Interviewer: A loop tyrosine stands out at this site on methionine--tRNA ligase, and our binder is an 86-residue minibinder.

The target is: MSTLDFEDFVKLDIRIGKVVKAEKVPNSKKLLHAEIDIGGEVKSCVGGLAEYYNPEDLVGKTVVVVTNLKPRKMFGYESQVMFLAALDKSNPSNVSLLTSDKPVPPGSKVT

The starting binder is: GLEELLEDVEELMYIAKALTGDEELVEKAKKEIEKLLKQNLSPEEAEKKLEEAFEKIVNGYYIPADFIANIFLFIKKAKQYMKENQ

In silico complex, binder last:
């Protein structure tokens, strides 16, 4: 399982988004709920980021999201998109959200 | 302490059920993890056995990086707990 066909990769819908709202999920130590502008529409995202990011640090942040996964519900919130992040195995508290190097509009396609 | 770790397990397993849709697998892993936390293990034994228990959930399902980080952070906390209670 060492390689992937390009046609499988293109099935992912990956976009630049901008966080317009974020909050801790009530009664959860681990979940944040965010609303993400993906270019003319706003999508909800629930991620296990609460121990690594404060909601106020997320608002206004440019992020990378996958937009075409089946929605999921957690703690009464629907998660319609998924943050992309890098994991640091040597320091698990160092969860790094992906972002764009240069400014691009929300909704810009990532490929 | 132990109560905080048990609360963390409860939430991690709730999230794991939502991610995998496999309540039976997750519940079995939950009970195994809870049993391990109550044993008198060395930090190294706890790390190894907890990793093995979480791998039963992780293998065969897509698990996003933030949840995997939550697992690693939990194991780090459990190791510290075991170290303090030797």
């Amino acid at each position: 399982m060492s390689t992937l066909d390009f046609e499988d990769f293109v099935k992912l819908d990956i976009r630049i988004g901008k966080v317009v709202k974020a909050e801790k999920v009530p009664n959860s130590k681990k979940l944040l709920h965010a609303e993400i502008d993906i270019g003319g529409e706003v999508k909800s995202c629930v991620g296990g980021l609460a121990e690594y990011y404060n909601p106020e640090d997320l608002v206004g942040k440019t992020v990378v999201v996958v937009t075409n996964l089946k929605p999921r519900k957690m703690f009464g919130y629907e998660s319609q998109v998924m943050f992309l992040a890098a994991l640091d195995k040597s320091n698990p508290s160092n969860v790094s959200l992906l972002t764009s190097d240069k400014p691009v509009p929300p909704g810009s396609k990532v490929t | 302490g132990l109560e905080e770790l048990l609360e963390d397990v409860e939430e991690l397993m709730y999230i794991a059920k939502a991610l995998t849709g496999d309540e039976e697998l997750v519940e079995k892993a939950k009970k195994e993890i809870e049993k391990l936390l109550k044993q008198n293990l060395s930090p190294e034994e706890a790390e190894k056995k907890l990793e093995e228990a979480f791998e039963k959930i992780v293998n065969g399902y897509y698990i996003p990086a933030d949840f995997i980080a939550n697992i690693f952070l939990f194991i780090k906390k459990a190791k510290q707990y075991m170290k303090e209670n030797q």

How do they meet?

Designer: Every structure and outcome here is computed, not measured. That tyrosine, target Y52, meets binder helix 4, which also reaches target G48, L87 and P92. Binder helix 1 runs past target S28, K29 and K30 toward R72, M74 and F75.

Interviewer: Binder A69, in helix 4, rests on target Y52 and hydrogen-bonds to it through its backbone. Is A69I neutral for binding?

Designer: No, it's predicted to be very detrimental, so the start remains the incumbent, our best design so far. The mutant finds no reliable pose. A branched side chain probably needs more room than this spot offers.

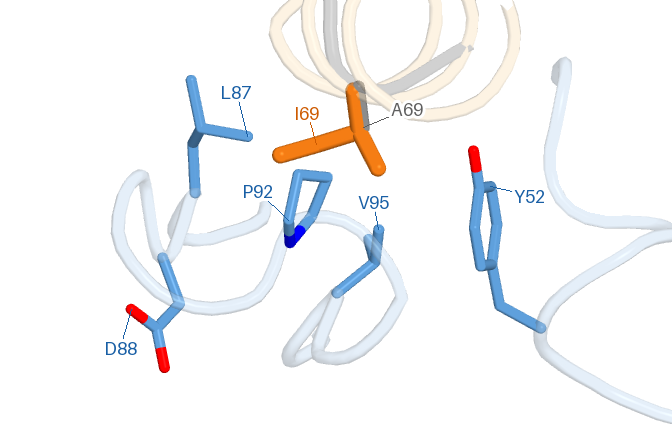
Binder mutation A69I overlaid on the earlier pose near target Y52, L87, P92 and V95, with the old side chain gray, the new one orange and target residues blue. Only one of the repeated predictions is pictured each time, with dashes for its possible hydrogen bonds; some don't hold up in repeat predictions, and the text doesn't count them.

Interviewer: In helix 1, E11 hydrogen-bonds to target S28 and the backbone of K29 and K30, while L19 contacts target R72. Suppose E11Y and L19A come in together?

Designer: Binding would probably weaken greatly, and no dependable pose emerges. Tyrosine may fit that loop poorly, but either mutation could be responsible.

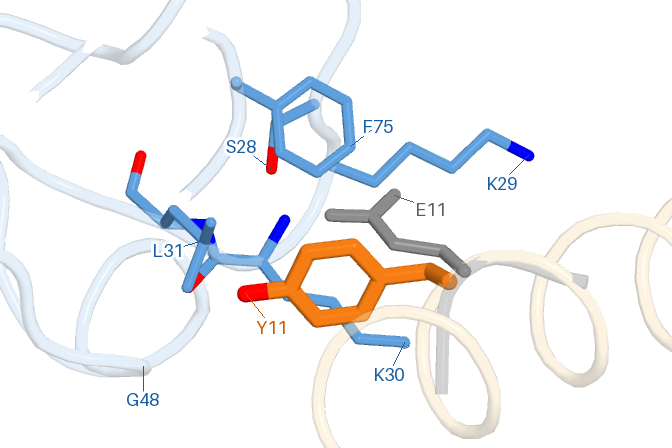
Binder mutation E11Y overlaid on the earlier pose, near target S28, K29, K30 and F75.

Interviewer: Y14, in helix 1, lies against target F75, and L73, in helix 4, against target E51 and Y52. Should a mutant with Y14L and L73V bind worse?

Designer: No, it's predicted to bind better and becomes the incumbent. L14 keeps target F75, V73 meets target Y52 and P92, and binder A18 gains a backbone hydrogen bond to target R72. Smaller side chains may let the helices settle, though neither mutation can take sole credit.

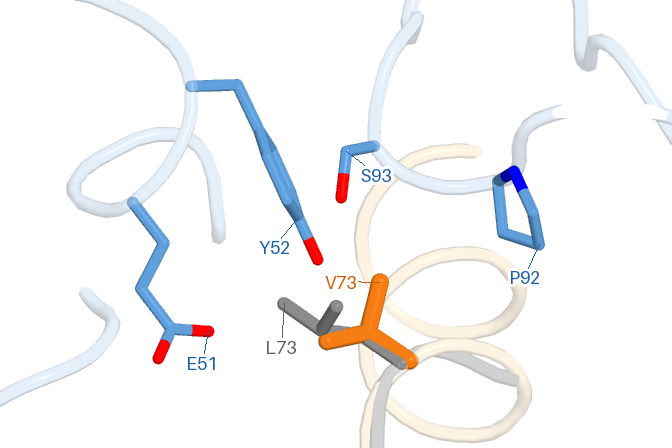
Binder mutation L73V beside target E51, Y52, P92 and S93.

Interviewer: Binder E11 now leans on target F75 as well as bonding to the S28 loop. Is E11H neutral?

Designer: No, predicted binding falls sharply. H11 makes no lasting contact, the pose shifts, and binder E7 and D8 lose their salt bridges to target K29 and K30. This suggests that glutamate anchors helix 1, since a carboxylate suits backbone NH groups and nearby lysines.

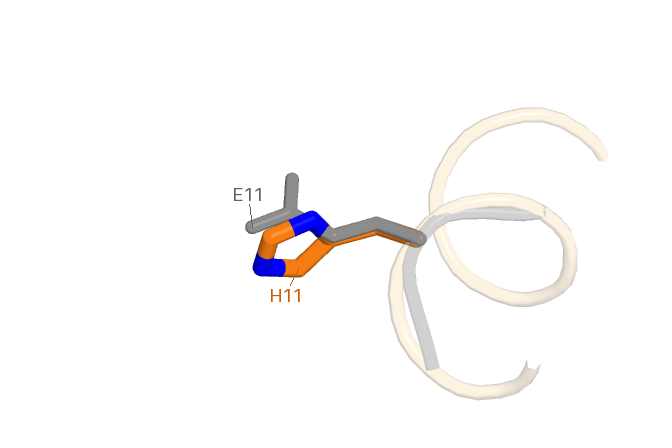
Binder mutation E11H, with the earlier binder overlaid on the mutant's pose.

Interviewer: E7, in helix 1, pairs with target K29, loop residue Y62 touches target M82, and V73 sits on target Y52 and P92. What would E7R, Y62M and V73I do?

Designer: They would likely weaken binding a great deal. R7 puts a positive charge beside target K29, M62 has no stable partner, and I73 adds target S93 to its contacts. Repulsion is a plausible cause, but it isn't isolated.

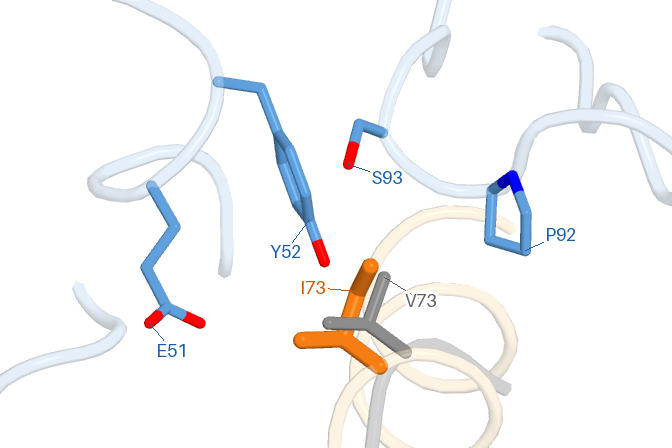
Binder mutation V73I beside target E51, Y52, P92 and S93.

Interviewer: F72, in helix 4, rests on target P92. Should F72L bind worse than the incumbent?

Designer: No, it's expected to bind better, and it's carried forward. L72 reaches target L87, K89 and P92, and binder A69 now meets P92 too. Leucine seems to follow this surface better than a rigid ring does.

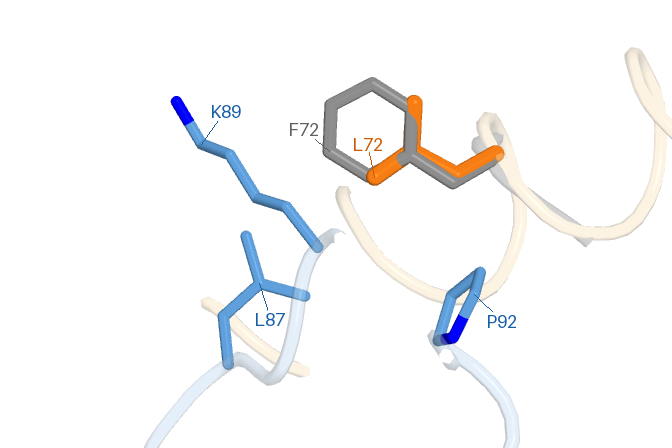
Binder mutation F72L among target L87, K89 and P92.

Interviewer: Take that L72, along with L19, whose backbone bonds to target R72. Is L19M with L72R a neutral change?

Designer: No, it's modelled as detrimental. Both new residues only graze their former partners, and binder A69 leaves target P92 and V95, despite some gains nearby. Arginine may be ill suited to a greasy patch beside a lysine, though methionine could contribute.

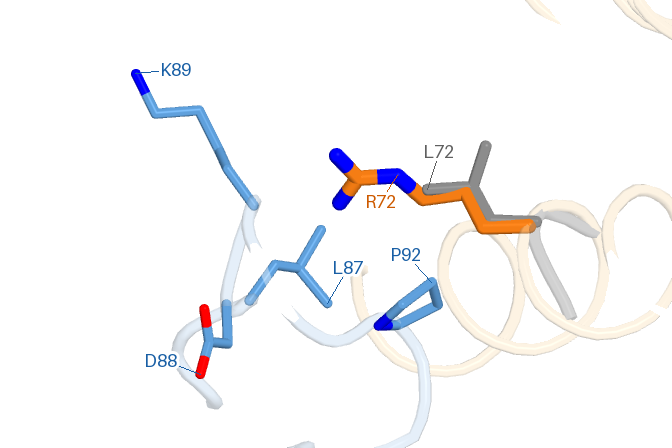
Binder mutation L72R near target L87, D88, K89 and P92.

Interviewer: N70, in helix 4, touches target K30 and hydrogen-bonds to Y52 and the G48 backbone. V9, in helix 1, has no regular target partner. Suppose V9I and N70L are introduced?

Designer: Binding would probably weaken. I9 stays out of contact, while L70 touches target K30 and Y52 without the hydrogen bonds. Losing the polar amide is the likelier cause, though the two mutations aren't separated.

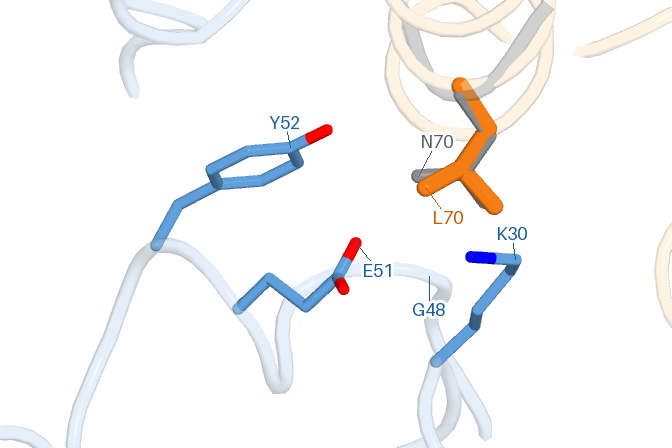
Binder mutation N70L beside target K30, G48, E51 and Y52.

Interviewer: Binder A69 nestles among target Y52, P92 and V95, and V73 shares the first two. Should A69L with V73I bind worse?

Designer: Yes, far worse by prediction, with no trustworthy pose. As with isoleucine, crowding at position 69 seems likely, and a larger residue at 73 may add to it.

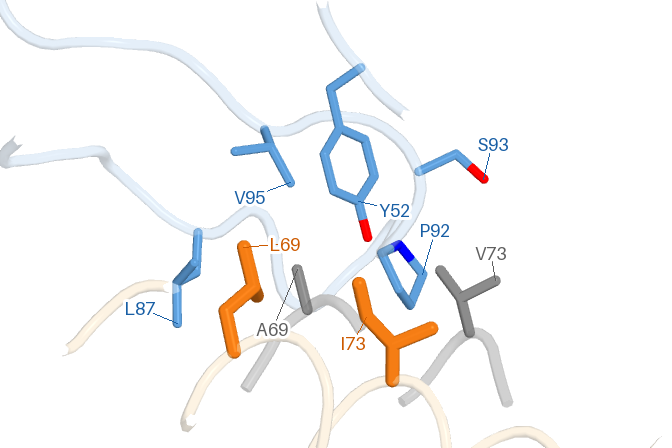
Binder mutations A69L and V73I with target Y52, L87, P92, S93 and V95.

Interviewer: M13 in helix 1, G21 in a loop and G60 in helix 3 all lack steady target contacts. Are M13A, G21E and G60K neutral together?

Designer: No, they're predicted to be beneficial, and all three join the incumbent. E21 forms salt bridges with target K70 and R72, and binder F67 gains contact with target L31 and G47. A13 and K60 stay off the interface. The new charge pairing is an attractive explanation, but the other mutations might help by stabilizing their helices.

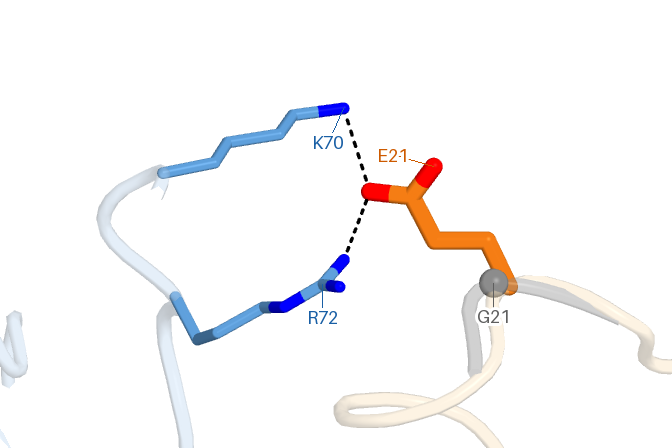
Binder mutation G21E with target K70 and R72.

Interviewer: Binder N70 still bonds to target G48 and Y52. What would happen with N70H alone?

Designer: Binding would likely become much weaker. H70 keeps hydrogen bonds to both and adds one to target E51, so its contacts hardly explain the drop. Its backbone bond to Y52 disappears, however, and binder A69 loses target V95, hinting that the ring displaces helix 4.

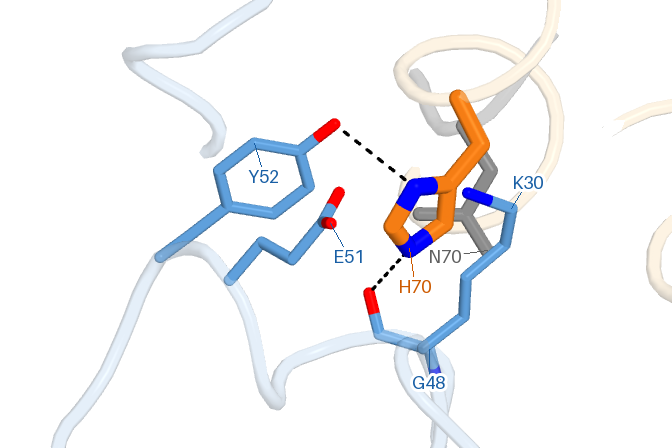
Binder mutation N70H among target K30, G48, E51 and Y52.

Interviewer: E11 holds the target's S28 loop, and L72 covers target L87, K89 and P92. Should E11Q with L72V bind worse?

Designer: Yes, the prediction is far worse. The binder adopts another pose, with Q11 disengaged and V72 against target F75. Glutamine has glutamate's shape without its charge, so the charge may matter, although L72V clouds that reading.

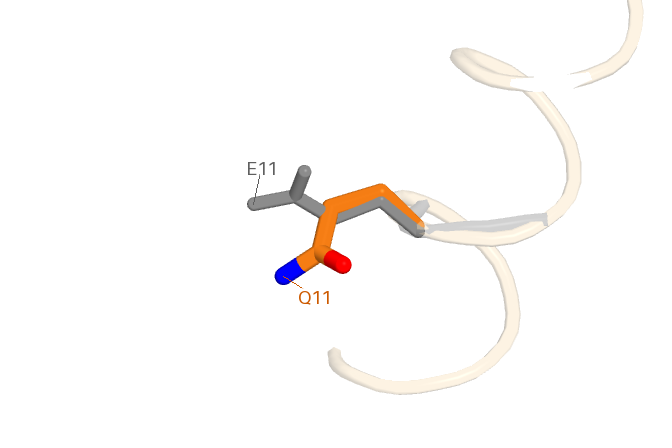
Binder mutation E11Q, with the earlier binder superimposed on the mutant's pose.

Interviewer: I68, in helix 4, lies against target L87. Is I68T neutral?

Designer: No, it improves predicted binding and gives us a new incumbent. T68 touches the same leucine, so the contacts don't explain the gain.

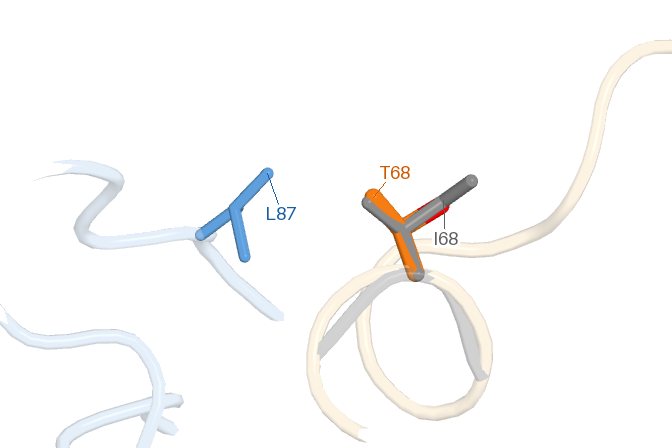
Binder mutation I68T beside target L87.

Interviewer: E7 pairs with target K29, T68 meets target L87, and A69 faces target Y52, P92 and V95. Suppose E7H, T68V and A69V arrive together?

Designer: Binding would probably suffer badly. In a different pose, H7 and V68 have no stable partners, and V69 lands on target R72 and M74. That fits a shortage of space at position 69, without proving it.

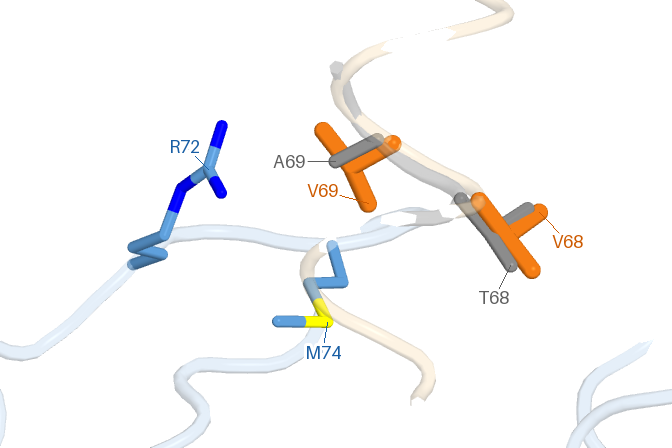
Binder mutations A69V and T68V near target R72 and M74, with the earlier binder overlaid on the mutant's pose.

Interviewer: In helix 4, A65 touches target A85, while K76 meets target P92 and bonds to the S90 backbone. E11 grips the target's S28 loop. Should E11W, A65D and K76F together bind worse?

Designer: Yes, they're expected to bind far worse, and no convincing pose appears. Two hydrogen-bonding residues become bulky aromatics and a charge replaces a nonpolar contact, any of which could hurt.

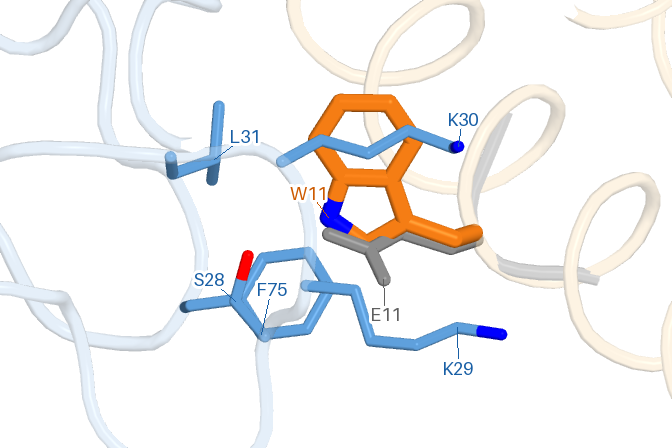
Binder mutation E11W overlaid on the earlier pose, near target S28, K29, K30, L31 and F75.

Interviewer: E4, in helix 1, brushes target K29, and L19 contacts target R72 and M74. D66, in helix 4, lies on target G48 and L49, bonding to the G48 backbone. Is the combination of E4N, L19I and D66T neutral?

Designer: No, it's computed to be detrimental. N4 is out of contact, I19 keeps target R72 but loses M74, and T66 stays in place without the hydrogen bond. Binder F67 also leaves target L31, G47 and G48. Several modest losses may be adding up.

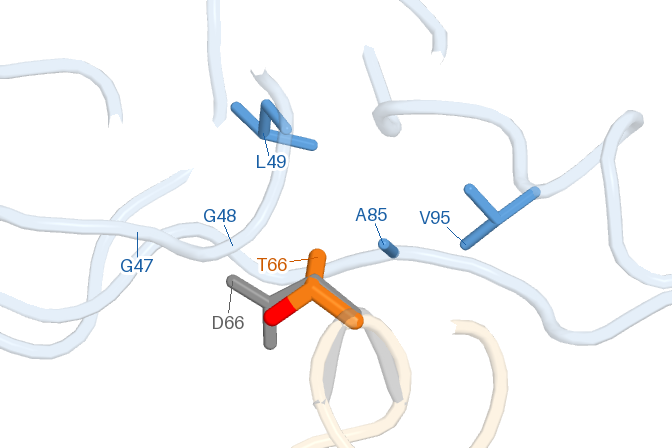
Binder mutation D66T near target G47, G48, L49, A85 and V95.

Interviewer: T68, L72 and K76 line the target loop from L87 to P92. What would T68I, L72F and K76Q do?

Designer: They would likely weaken binding severely. I68 keeps target L87, F72 retains only target P92, and Q76 loses its hold. Binder A69 also loses target P92 and V95. Two individually favorable mutations are reversed here, so the share due to K76Q is unclear.

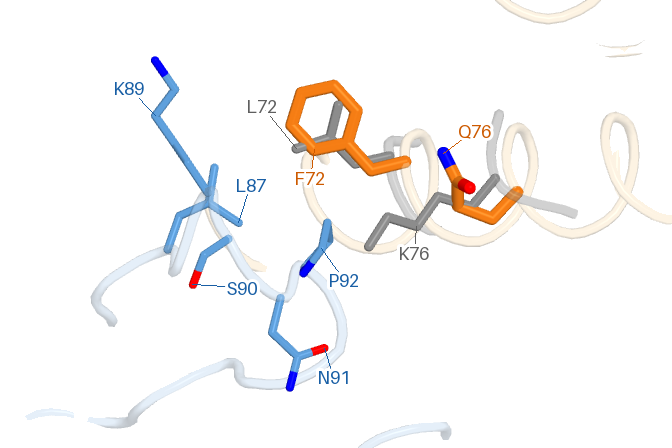
Binder mutations L72F and K76Q beside target L87, K89, S90, N91 and P92.

Interviewer: Binder E7 has its salt bridge to target K29. Should E7D bind worse?

Designer: No, it's predicted to bind about the same, and the incumbent stays. The shorter D7 only skims that lysine, which suggests the bridge is dispensable, at least while the negative charge remains.

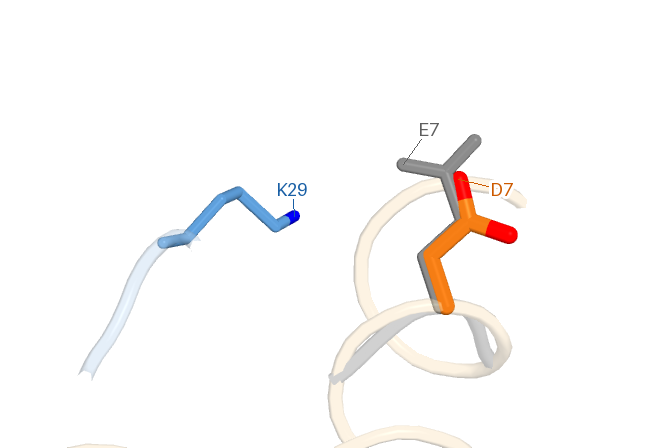
Binder mutation E7D beside target K29.

Interviewer: Binder N70 touches target K30 and links G48 and Y52 by hydrogen bonds. Is N70F neutral?

Designer: No, it's modelled as highly detrimental. F70 meets target K30 and G48 but makes no hydrogen bonds, and helix 1 loses some packing against target K30 and F75. Both rings tried here fare worse than the leucine mutant, so bulk probably matters along with polarity.

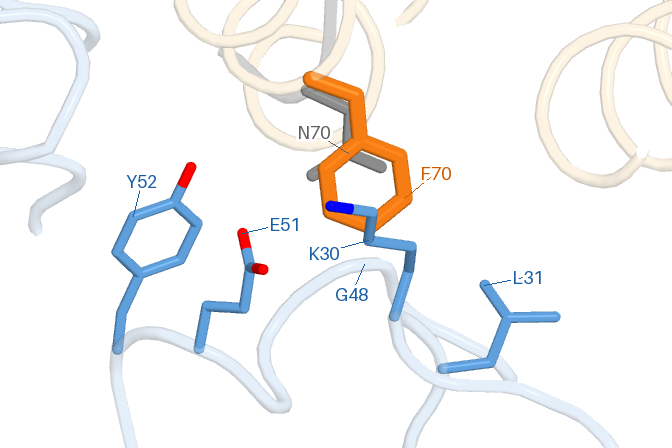
Binder mutation N70F among target K30, L31, G48, E51 and Y52.

Interviewer: Which design is best overall?

Designer: The incumbent carrying M13A, Y14L, G21E, G60K, I68T, F72L and L73V. It's predicted to bind far better than the start, with a confidently modelled interface.

Its sequence is: GLEELLEDVEELALIAKALTEDEELVEKAKKEIEKLLKQNLSPEEAEKKLEEAFEKIVNKYYIPADFTANILVFIKKAKQYMKENQ

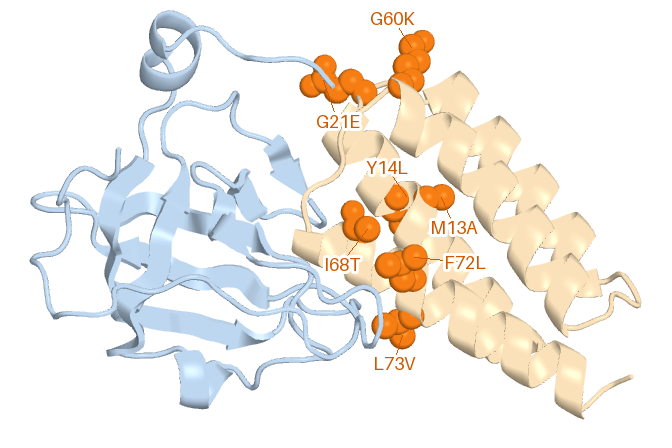
The whole final complex, with the target pale blue, the binder pale orange and side chains that differ from the start as orange spheres.

Interviewer: What does this target want from a binder?

Designer: The predictions favor three binder residues most clearly: glutamate at 11 to hydrogen-bond with the target's S28 to K30 loop, a tiny alanine at 69 against target Y52, P92 and V95, and a compact, polar asparagine at 70 between target G48 and Y52.

Around those, they favor leucine at 72 and threonine at 68, both against target L87. With less certainty, since the evidence comes from combined mutations, they favor leucine at 14, valine at 73, aspartate at 66 for the target's G48 backbone, and acidic residues facing the target's basic ones, at 7 for K29 and at 21 for K70 and R72.

They argue against replacing E11, enlarging A69 or putting a ring at 70, and probably against placing positive charges at 7 or 72, beside the target's lysines.